# A nanobody against SpoVG, residue by residue

The target was SpoVG, a putative septation protein from Bacillota.

Target sequence: MNVTDVKIRKMNTIGPVKAIASVTIDNEFVIHEVKVVEGPNGIFVAMPSRRTADGKYRDIAHPVSPEARALVTGIVLETYERAKSSLLSSVGI

The binding site ran along a helix and took in a nearby loop and strand and the start of the chain. The binder was a nanobody, which met this surface with its loops CDR1, CDR2 and CDR3.

Starting nanobody sequence: QVQLQESGGGLVQPGGSLRLSCAASGFTFRYWGMSWVRQAPGEGREWVSDISIREMYTYYADSVKGRFTIARDNVKNTLYLLMDSLKSDDTAVYYCARINGGIRRRGAFDYWGQGTQVTVSS

Backbone model:
Amino acid sequence: MNVTDVKIRKMNTIGPVKAIASVTIDNEFVIHEVKVVEGPNGIFVAMPSRRTADGKYRDIAHPVSPEARALVTGIVLETYERAKSSLLSSVGI
Amino acid sequence: QVQLQESGGGLVQPGGSLRLSCAASGFTFRYWGMSWVRQAPGEGREWVSDISIREMYTYYADSVKGRFTIARDNVKNTLYLLMDSLKSDDTAVYYCARINGGIRRRGAFDYWGQGTQVTVSS
């Protein structure tokens, strides 16, 4: 399995959701609404989810294996960090 | 079952060069970002260099920039640190570390090697 593209759709400087991204797998499948979230222990990736009748959130799409989770999470975080650095260097216009 | 084995350390004169290697096993190496971290005697751990999951991006501490090169071989499952123009300040134990894929923060590594000693003395 290859992550073939990650596109940052939205960047936020305020609040815990720092970015929203789309992840393309094998040039054939896209997952939208992947979130970069700042929590108390650092920045992590949340999969798209919906609120269920019991008030809990459940993922609509998620990696099944620990290795697939590490790959998807790792590439999204790398993409976010580079986008954040580029935004900071362009501040001044 | 995750294992990281460093090698290639040794004694070298100032201005000399070394190549450190880290053999990785027990995980899918190409799926993980990797790092070198060093610890001088009586000091805390100092981050040296990172390489991204895809080897397009490399990052260096200011103290080693221009002298050290991080590289990876995803076929051989091996991480490298090429050290040139070595100084006495580079004397340390050098650790190979796997970057935590679930959380990004400074020092967030989930597995470490046992380290290899680099000594720079005249």

All structures and binding outcomes here came from computation, and none was measured. Residues are numbered sequentially along each chain, not by an antibody scheme.

In the starting design, CDR1 lay on the early part of the target helix at E67, A70 and L71. CDR2 covered its later turns, from G74 to R82, while CDR3 reached the target's N41, G42 and I43 and also touched the helix.

## CDR1 and CDR3 along the helix

Trial 1 made the mutation F27H in CDR1, where the phenylalanine only grazed the target's E67. The variant ranked worse than the start. It could not be placed reliably on the target, so its contacts offered no explanation. Phenylalanine at this position often supports the fold of CDR1, which a more polar histidine may do less well.

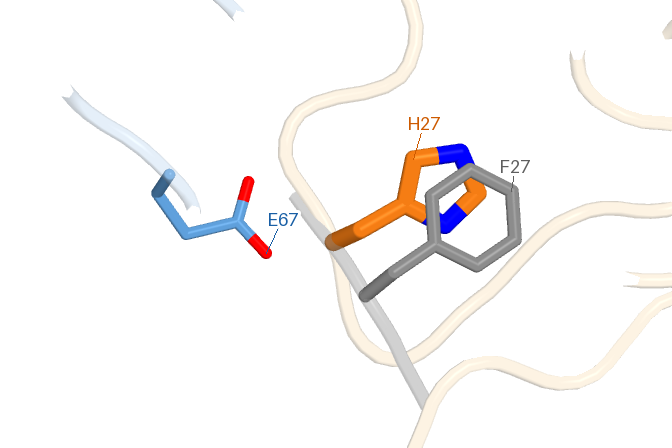
F27H beside the target's E67, with the old side chain in gray, the new one in orange and the target in blue. Here and below, any dashes link polar atoms that lie close in one sampled model; the description keeps to bonds found in a majority of the models.

Trial 2 tested W32Y, also in CDR1, replacing a tryptophan that rested against the target's A70. The result was a large predicted gain, and this became the best design so far. The tyrosine kept the A70 contact, packed against the target's E67 and formed a hydrogen bond with it. A smaller ring with a polar tip probably suited a spot where a small hydrophobic residue adjoined an acidic one.

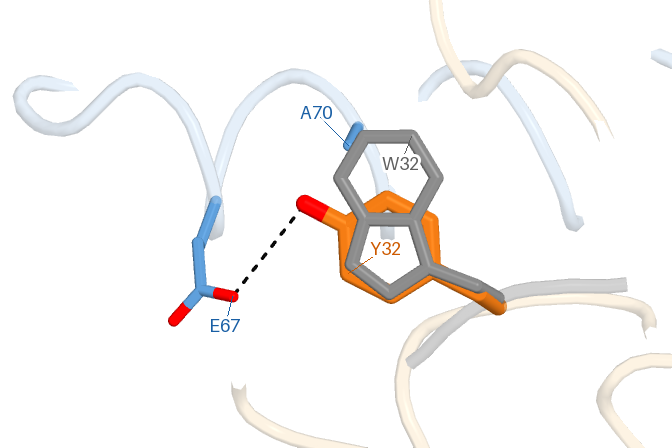
W32Y with the target's E67 and A70.

Trial 3 introduced G101R in CDR3, where the glycine lay in faint contact with the target's R69, A70, T73 and G74. Predicted affinity was far lower. The arginine reached the target's L77 and made a salt bridge with E78, but the binder's Y32 lost its hold on E67, and its Y59 lost a hydrogen bond to the target's R82. Making room for a long side chain may have shifted the nanobody, costing more than the salt bridge returned.

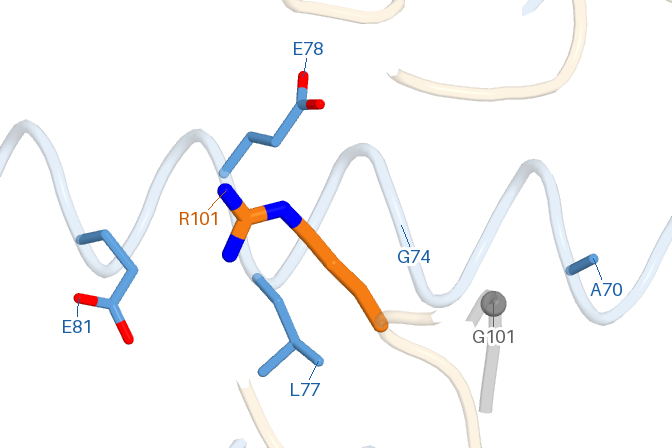
G101R among the target's A70, G74, L77, E78 and E81.

Trial 4 returned to CDR1 with T28Y. The threonine hydrogen-bonded to the target's E67 through both its backbone and its side chain. This mutation was predicted to weaken binding greatly, and no dependable bound structure emerged. Tyrosine also has a hydroxyl, but holds it much farther from the backbone, probably too far to preserve that arrangement.

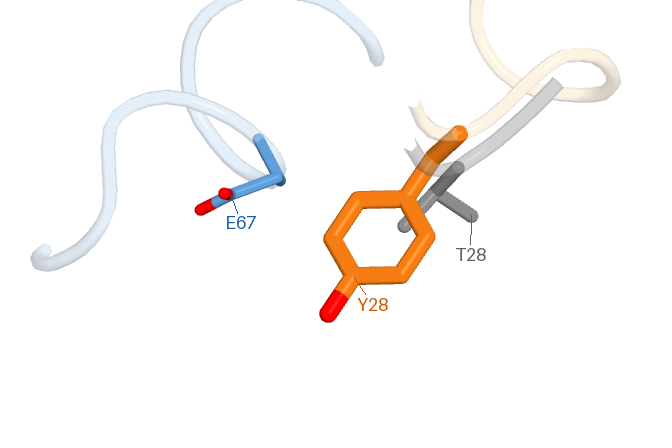
T28Y next to the target's E67.

Trial 5 replaced the same threonine, with its hydrogen bonds to the target's E67, by aspartate (T28D). The variant ranked far worse, and its placement was uncertain. Aspartate is close to threonine in size, but its negative charge would be expected to repel the glutamate.

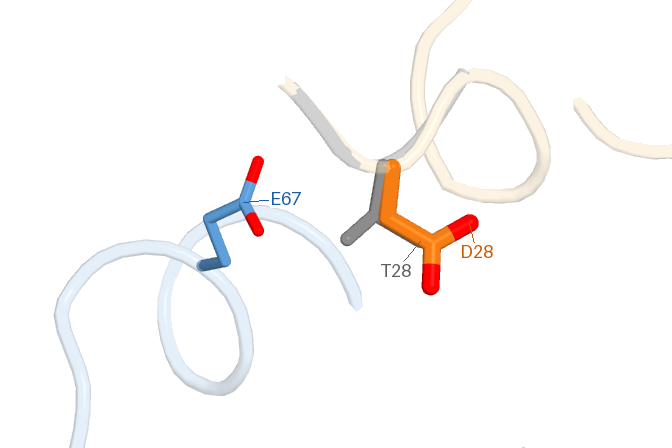
T28D near the target's E67, with the variant overlaid on the earlier design's pose.

## The middle of the helix and the N-terminus

Trial 6 combined I53T in CDR2 with G101V in CDR3. The isoleucine lay against the target's G74, I75 and E78 and made a backbone hydrogen bond to E78, while the glycine skimmed the helix. The pair brought a large predicted loss and left no trustworthy model of the complex. Threonine may have given up hydrophobic packing, or valine may have crowded the helix, but this trial could not separate the two.

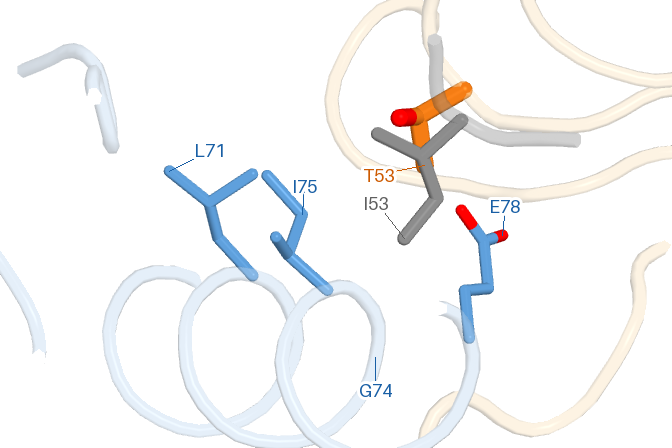
I53T with the target's L71, G74, I75 and E78, the variant overlaid on the earlier design's pose.

Trial 7 made R30I in CDR1. The arginine hydrogen-bonded to the target's N-terminus, at the backbone of M1 and at N2. Predicted affinity fell sharply, and the nanobody had no well-defined position. An isoleucine side chain cannot make those bonds, and its branched, hydrophobic shape may also have been a poor match for this polar spot.

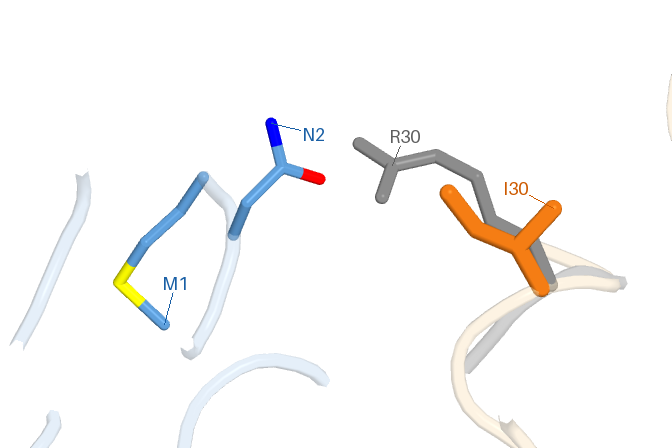
R30I by the target's M1 and N2, with the variant superimposed on the earlier design's pose.

Trial 8 tested S52G in CDR2, at a serine that just brushed the target's E78. The variant ranked better, so S52G joined W32Y in the best design so far. Glycine itself made little contact, but its neighbours gained: I53 reached the target's L71, and R54 formed a salt bridge with the target's E78 and a hydrogen bond to the backbone of I75. The binder's Y32 and Y59 lost their hydrogen bonds to the target's E67 and R82, respectively. Removing the side chain probably let CDR2 settle more closely onto the helix.

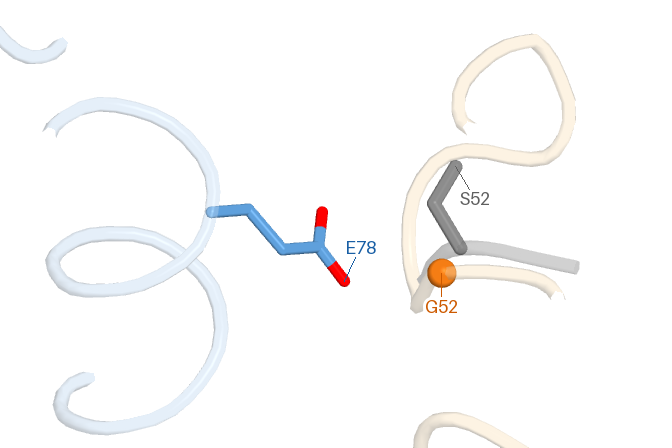
S52G beside the target's E78.

## CDR3 at the strand, CDR2 on the helix

Trial 9 introduced I103R in CDR3, where the isoleucine leaned on the target's N41 and G42. Predicted affinity was essentially unchanged, and the mutation was not kept. The arginine packed against the target's N41 and F44, which suggested that its long carbon stem could stand in for isoleucine and that its charge added little.

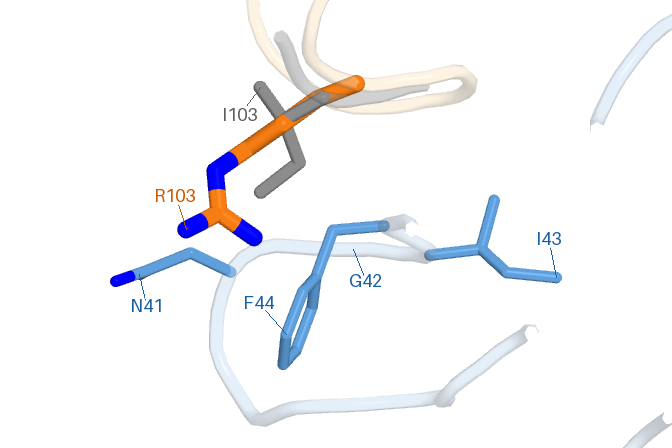
I103R with the target's N41, G42, I43 and F44.

Trial 10 paired M56S in CDR2 with G101P in CDR3. Both old residues made only glancing contact, the methionine with the target's R82 and the glycine with R69, A70 and T73. The variant ranked about level with the best design so far, which stayed in place. Serine remained marginal, proline packed against A70, and the hydrogen bonds from the binder's Y32 and Y59 returned. The added contacts did not explain the flat result, and the two mutations may have offset each other.

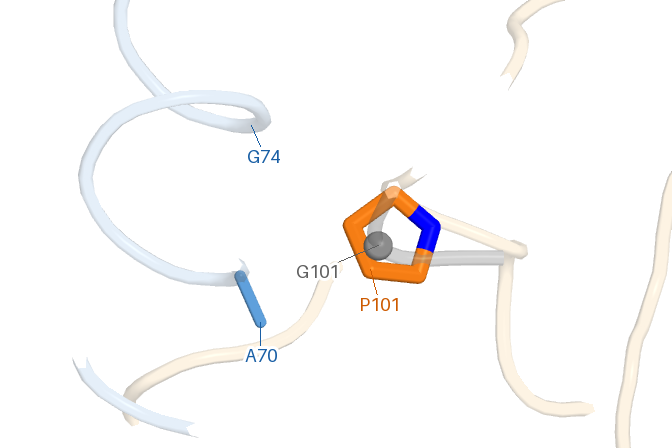
G101P with the target's A70 and G74.

Trial 11 made I53Y alone. By then the isoleucine covered the target's L71, G74, I75 and E78, keeping its backbone hydrogen bond to E78. The predicted loss was large, and no reliable bound arrangement was found. Because the target's G74 has no side chain, it probably left a shallow hollow that fitted isoleucine but could not take a tyrosine ring.

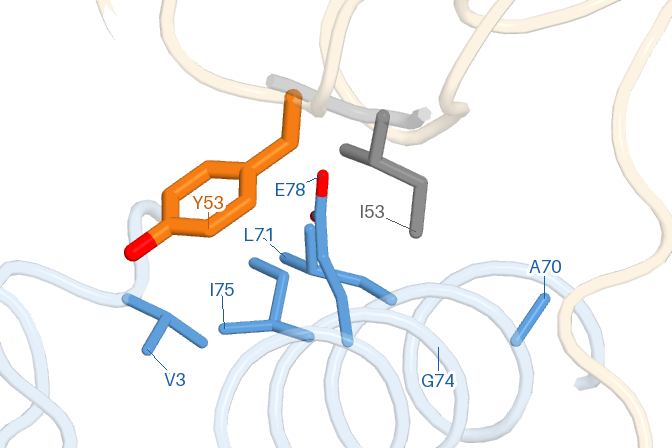
I53Y among the target's V3, A70, L71, G74, I75 and E78.

## The polar contacts of CDR1

Trial 12 tested T28S at the threonine whose backbone and hydroxyl bonded to the target's E67. The variant ranked far worse and could not be positioned with confidence. Serine keeps the hydroxyl and lacks only a methyl group, so a hydroxyl alone appeared insufficient. Given the tyrosine and aspartate results, threonine's short, branched shape probably held the hydroxyl, or the loop itself, in place.

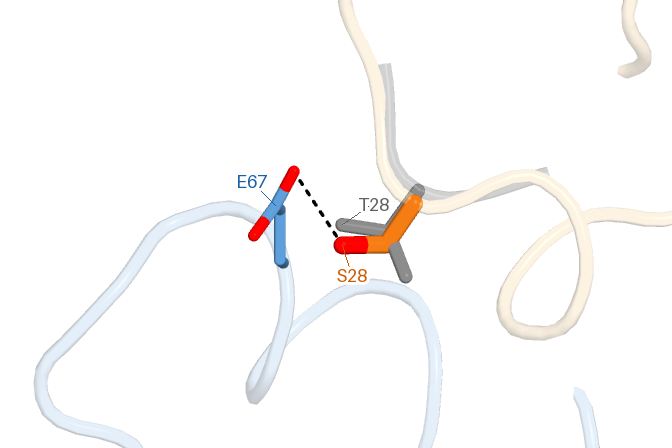
T28S next to the target's E67.

Trial 13 introduced R30S, removing an arginine that at this stage hydrogen-bonded to the target's N2. The mutation was predicted to weaken binding. Serine made no lasting contact with the target. Like isoleucine before it, it probably lacked the reach to engage the N-terminus.

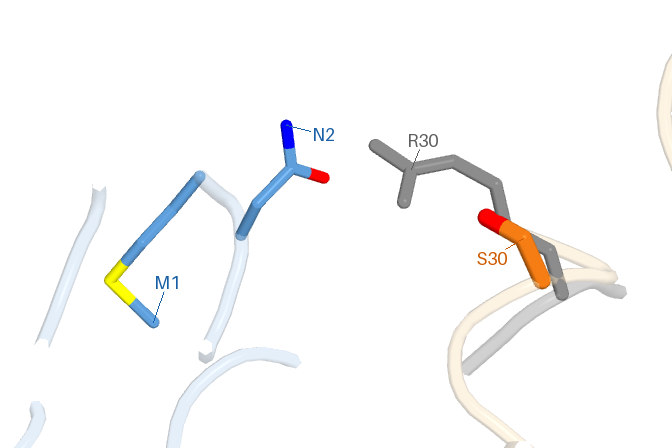
R30S with the target's M1 and N2.

## CDR3 and CDR2 from R69 to R82 of the target

Trial 14 made G102E in CDR3, where the glycine lightly touched the target's F44 and T73. Predicted affinity was higher, and G102E was carried forward with W32Y and S52G. The glutamate packed against the target's R69. No salt bridge was seen, though a negative side chain beside an arginine plausibly added some electrostatic attraction to the new packing.

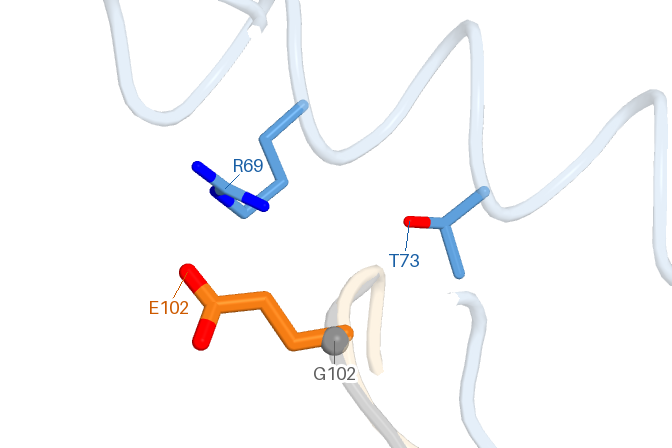
G102E with the target's R69 and T73.

Trial 15 combined G101P and F109Y in CDR3. The glycine grazed the target's R69, A70 and T73, and the phenylalanine had no persistent contact with the target. Together they gave a predicted loss. The tyrosine likewise stayed off the target, while proline again met A70. The binder's Y32 regained its hydrogen bond to the target's E67, but I53 lost its packing against the target's L71. That exchange may have been unfavorable, although this trial alone could not assign it to either mutation.

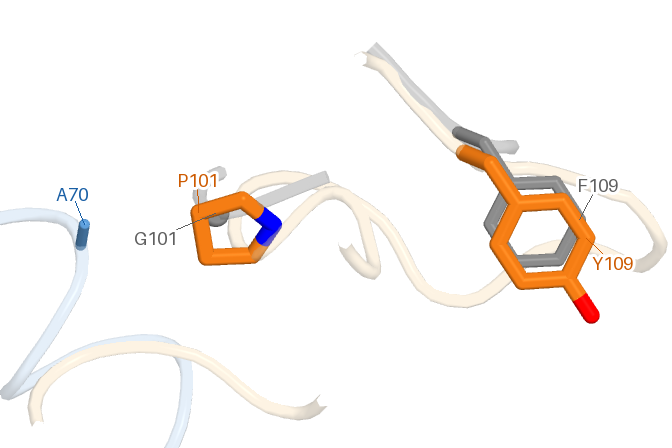
G101P and F109Y, shown with the target's A70.

Trial 16 paired R54L with M56G in CDR2. The arginine packed against the target's I75, hydrogen-bonded to that residue's backbone and to T79, and held E78 through a salt bridge and a backbone hydrogen bond. The methionine only brushed the target's R82. The pair was predicted to strengthen binding, and both mutations entered the best design so far.

Leucine kept the backbone bond and packed against the target's E78 and R82, while glycine stayed peripheral. Nearby, the backbone of the binder's E55 gained a hydrogen bond to R82, and its Y57 gained packing against the target's E81. Charged residues have carbon stems that a leucine can cover, and a better-seated loop may have outweighed the lost salt bridge. Neither mutation was tried alone, so the credit belonged to the pair.

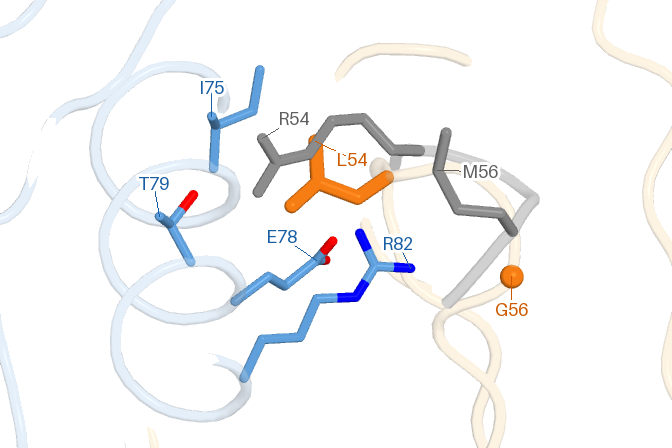
R54L and M56G with the target's I75, E78, T79 and R82.

Trial 17 combined I53Y in CDR2 with R104V in CDR3. The isoleucine sat on the target's L71, G74 and I75, with its backbone bonded to E78. The arginine lay against the target's L77 and paired backbone to backbone with I43. Predicted affinity was much lower, with no credible bound structure. I53Y had already produced a large predicted loss alone, so the trial revealed little about R104V.

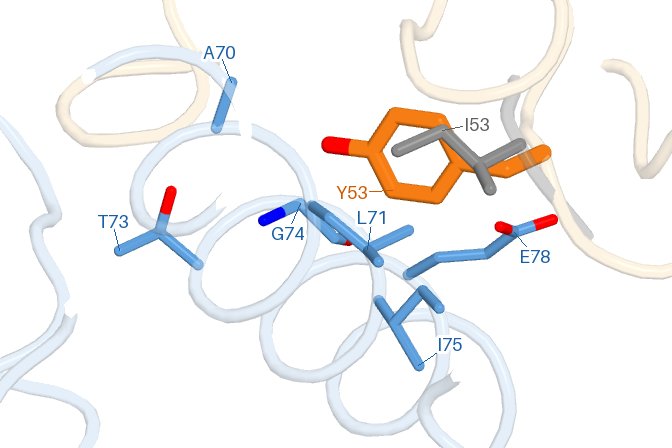
I53Y among the target's A70, L71, T73, G74, I75 and E78.

Trial 18 tested G101P by itself, at the glycine that skimmed the target's R69, A70 and T73. The variant ranked worse. Proline packed against A70, the binder's Y32 recovered its hydrogen bond to the target's E67, and I53 gained packing against the target's E78. However, I53 lost the target's L71, and the binder's R30 lost its bond to the backbone of the target's M1. Proline probably nudged the neighbouring loops, at a cost that M56S or the earlier background may have masked in trial 10.

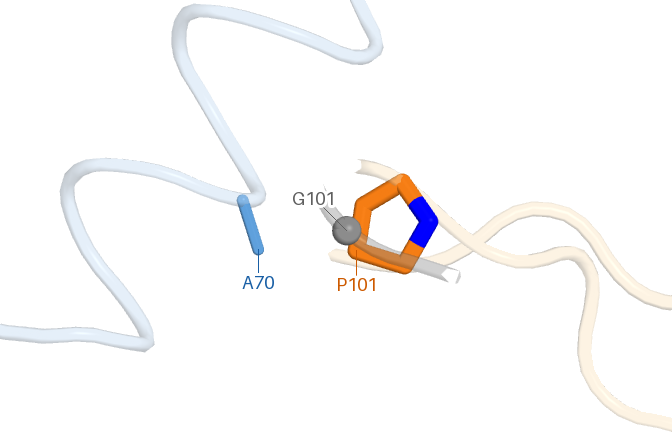
G101P beside the target's A70.

## The whole interface

The best design overall came from trial 16 and carried W32Y, S52G, R54L, M56G and G102E. It ranked far better than the start, and its interface was predicted with confidence.

Final nanobody sequence: QVQLQESGGGLVQPGGSLRLSCAASGFTFRYYGMSWVRQAPGEGREWVSDIGILEGYTYYADSVKGRFTIARDNVKNTLYLLMDSLKSDDTAVYYCARINGEIRRRGAFDYWGQGTQVTVSS

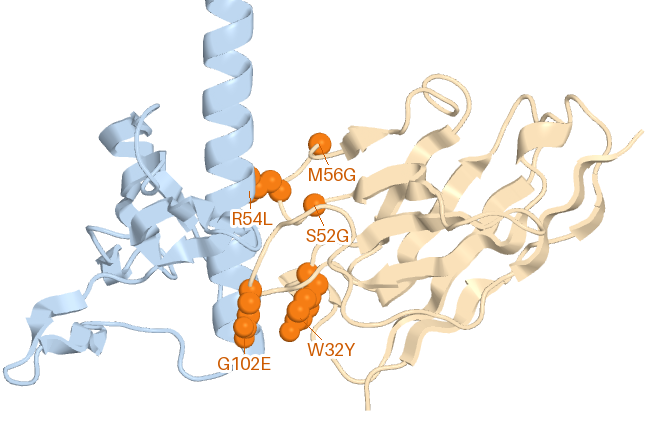
The final complex, with the target in pale blue, the binder in pale orange and the side chains that differ from the start as orange spheres.

In CDR1, the predictions favored threonine at position 28 to hydrogen-bond with the target's E67, a long polar arginine at 30 to reach the N-terminus, and tyrosine over tryptophan at 32 against the target's E67 and A70. Phenylalanine was preferred to histidine at 27.

In CDR2, they favored a medium-sized hydrophobic side chain, isoleucine, at 53 over the target's L71, G74 and I75. Around it they preferred glycine at 52 and the combination of leucine at 54 with glycine at 56, with the loop's backbone bonding to the target's E78 and R82.

In CDR3, they favored glycine at 101 and glutamate at 102, beside the target's R69, while position 103 accepted isoleucine or arginine. The binder's R104 supplied the backbone link to the target's strand, though its side chain was never tested alone.

The predictions argued against replacing the binder's T28, even with serine, shortening R30, putting a large ring at 53, or filling the space at 101. New contacts tended to be poor bargains when they disturbed the fit of the other loops along the helix.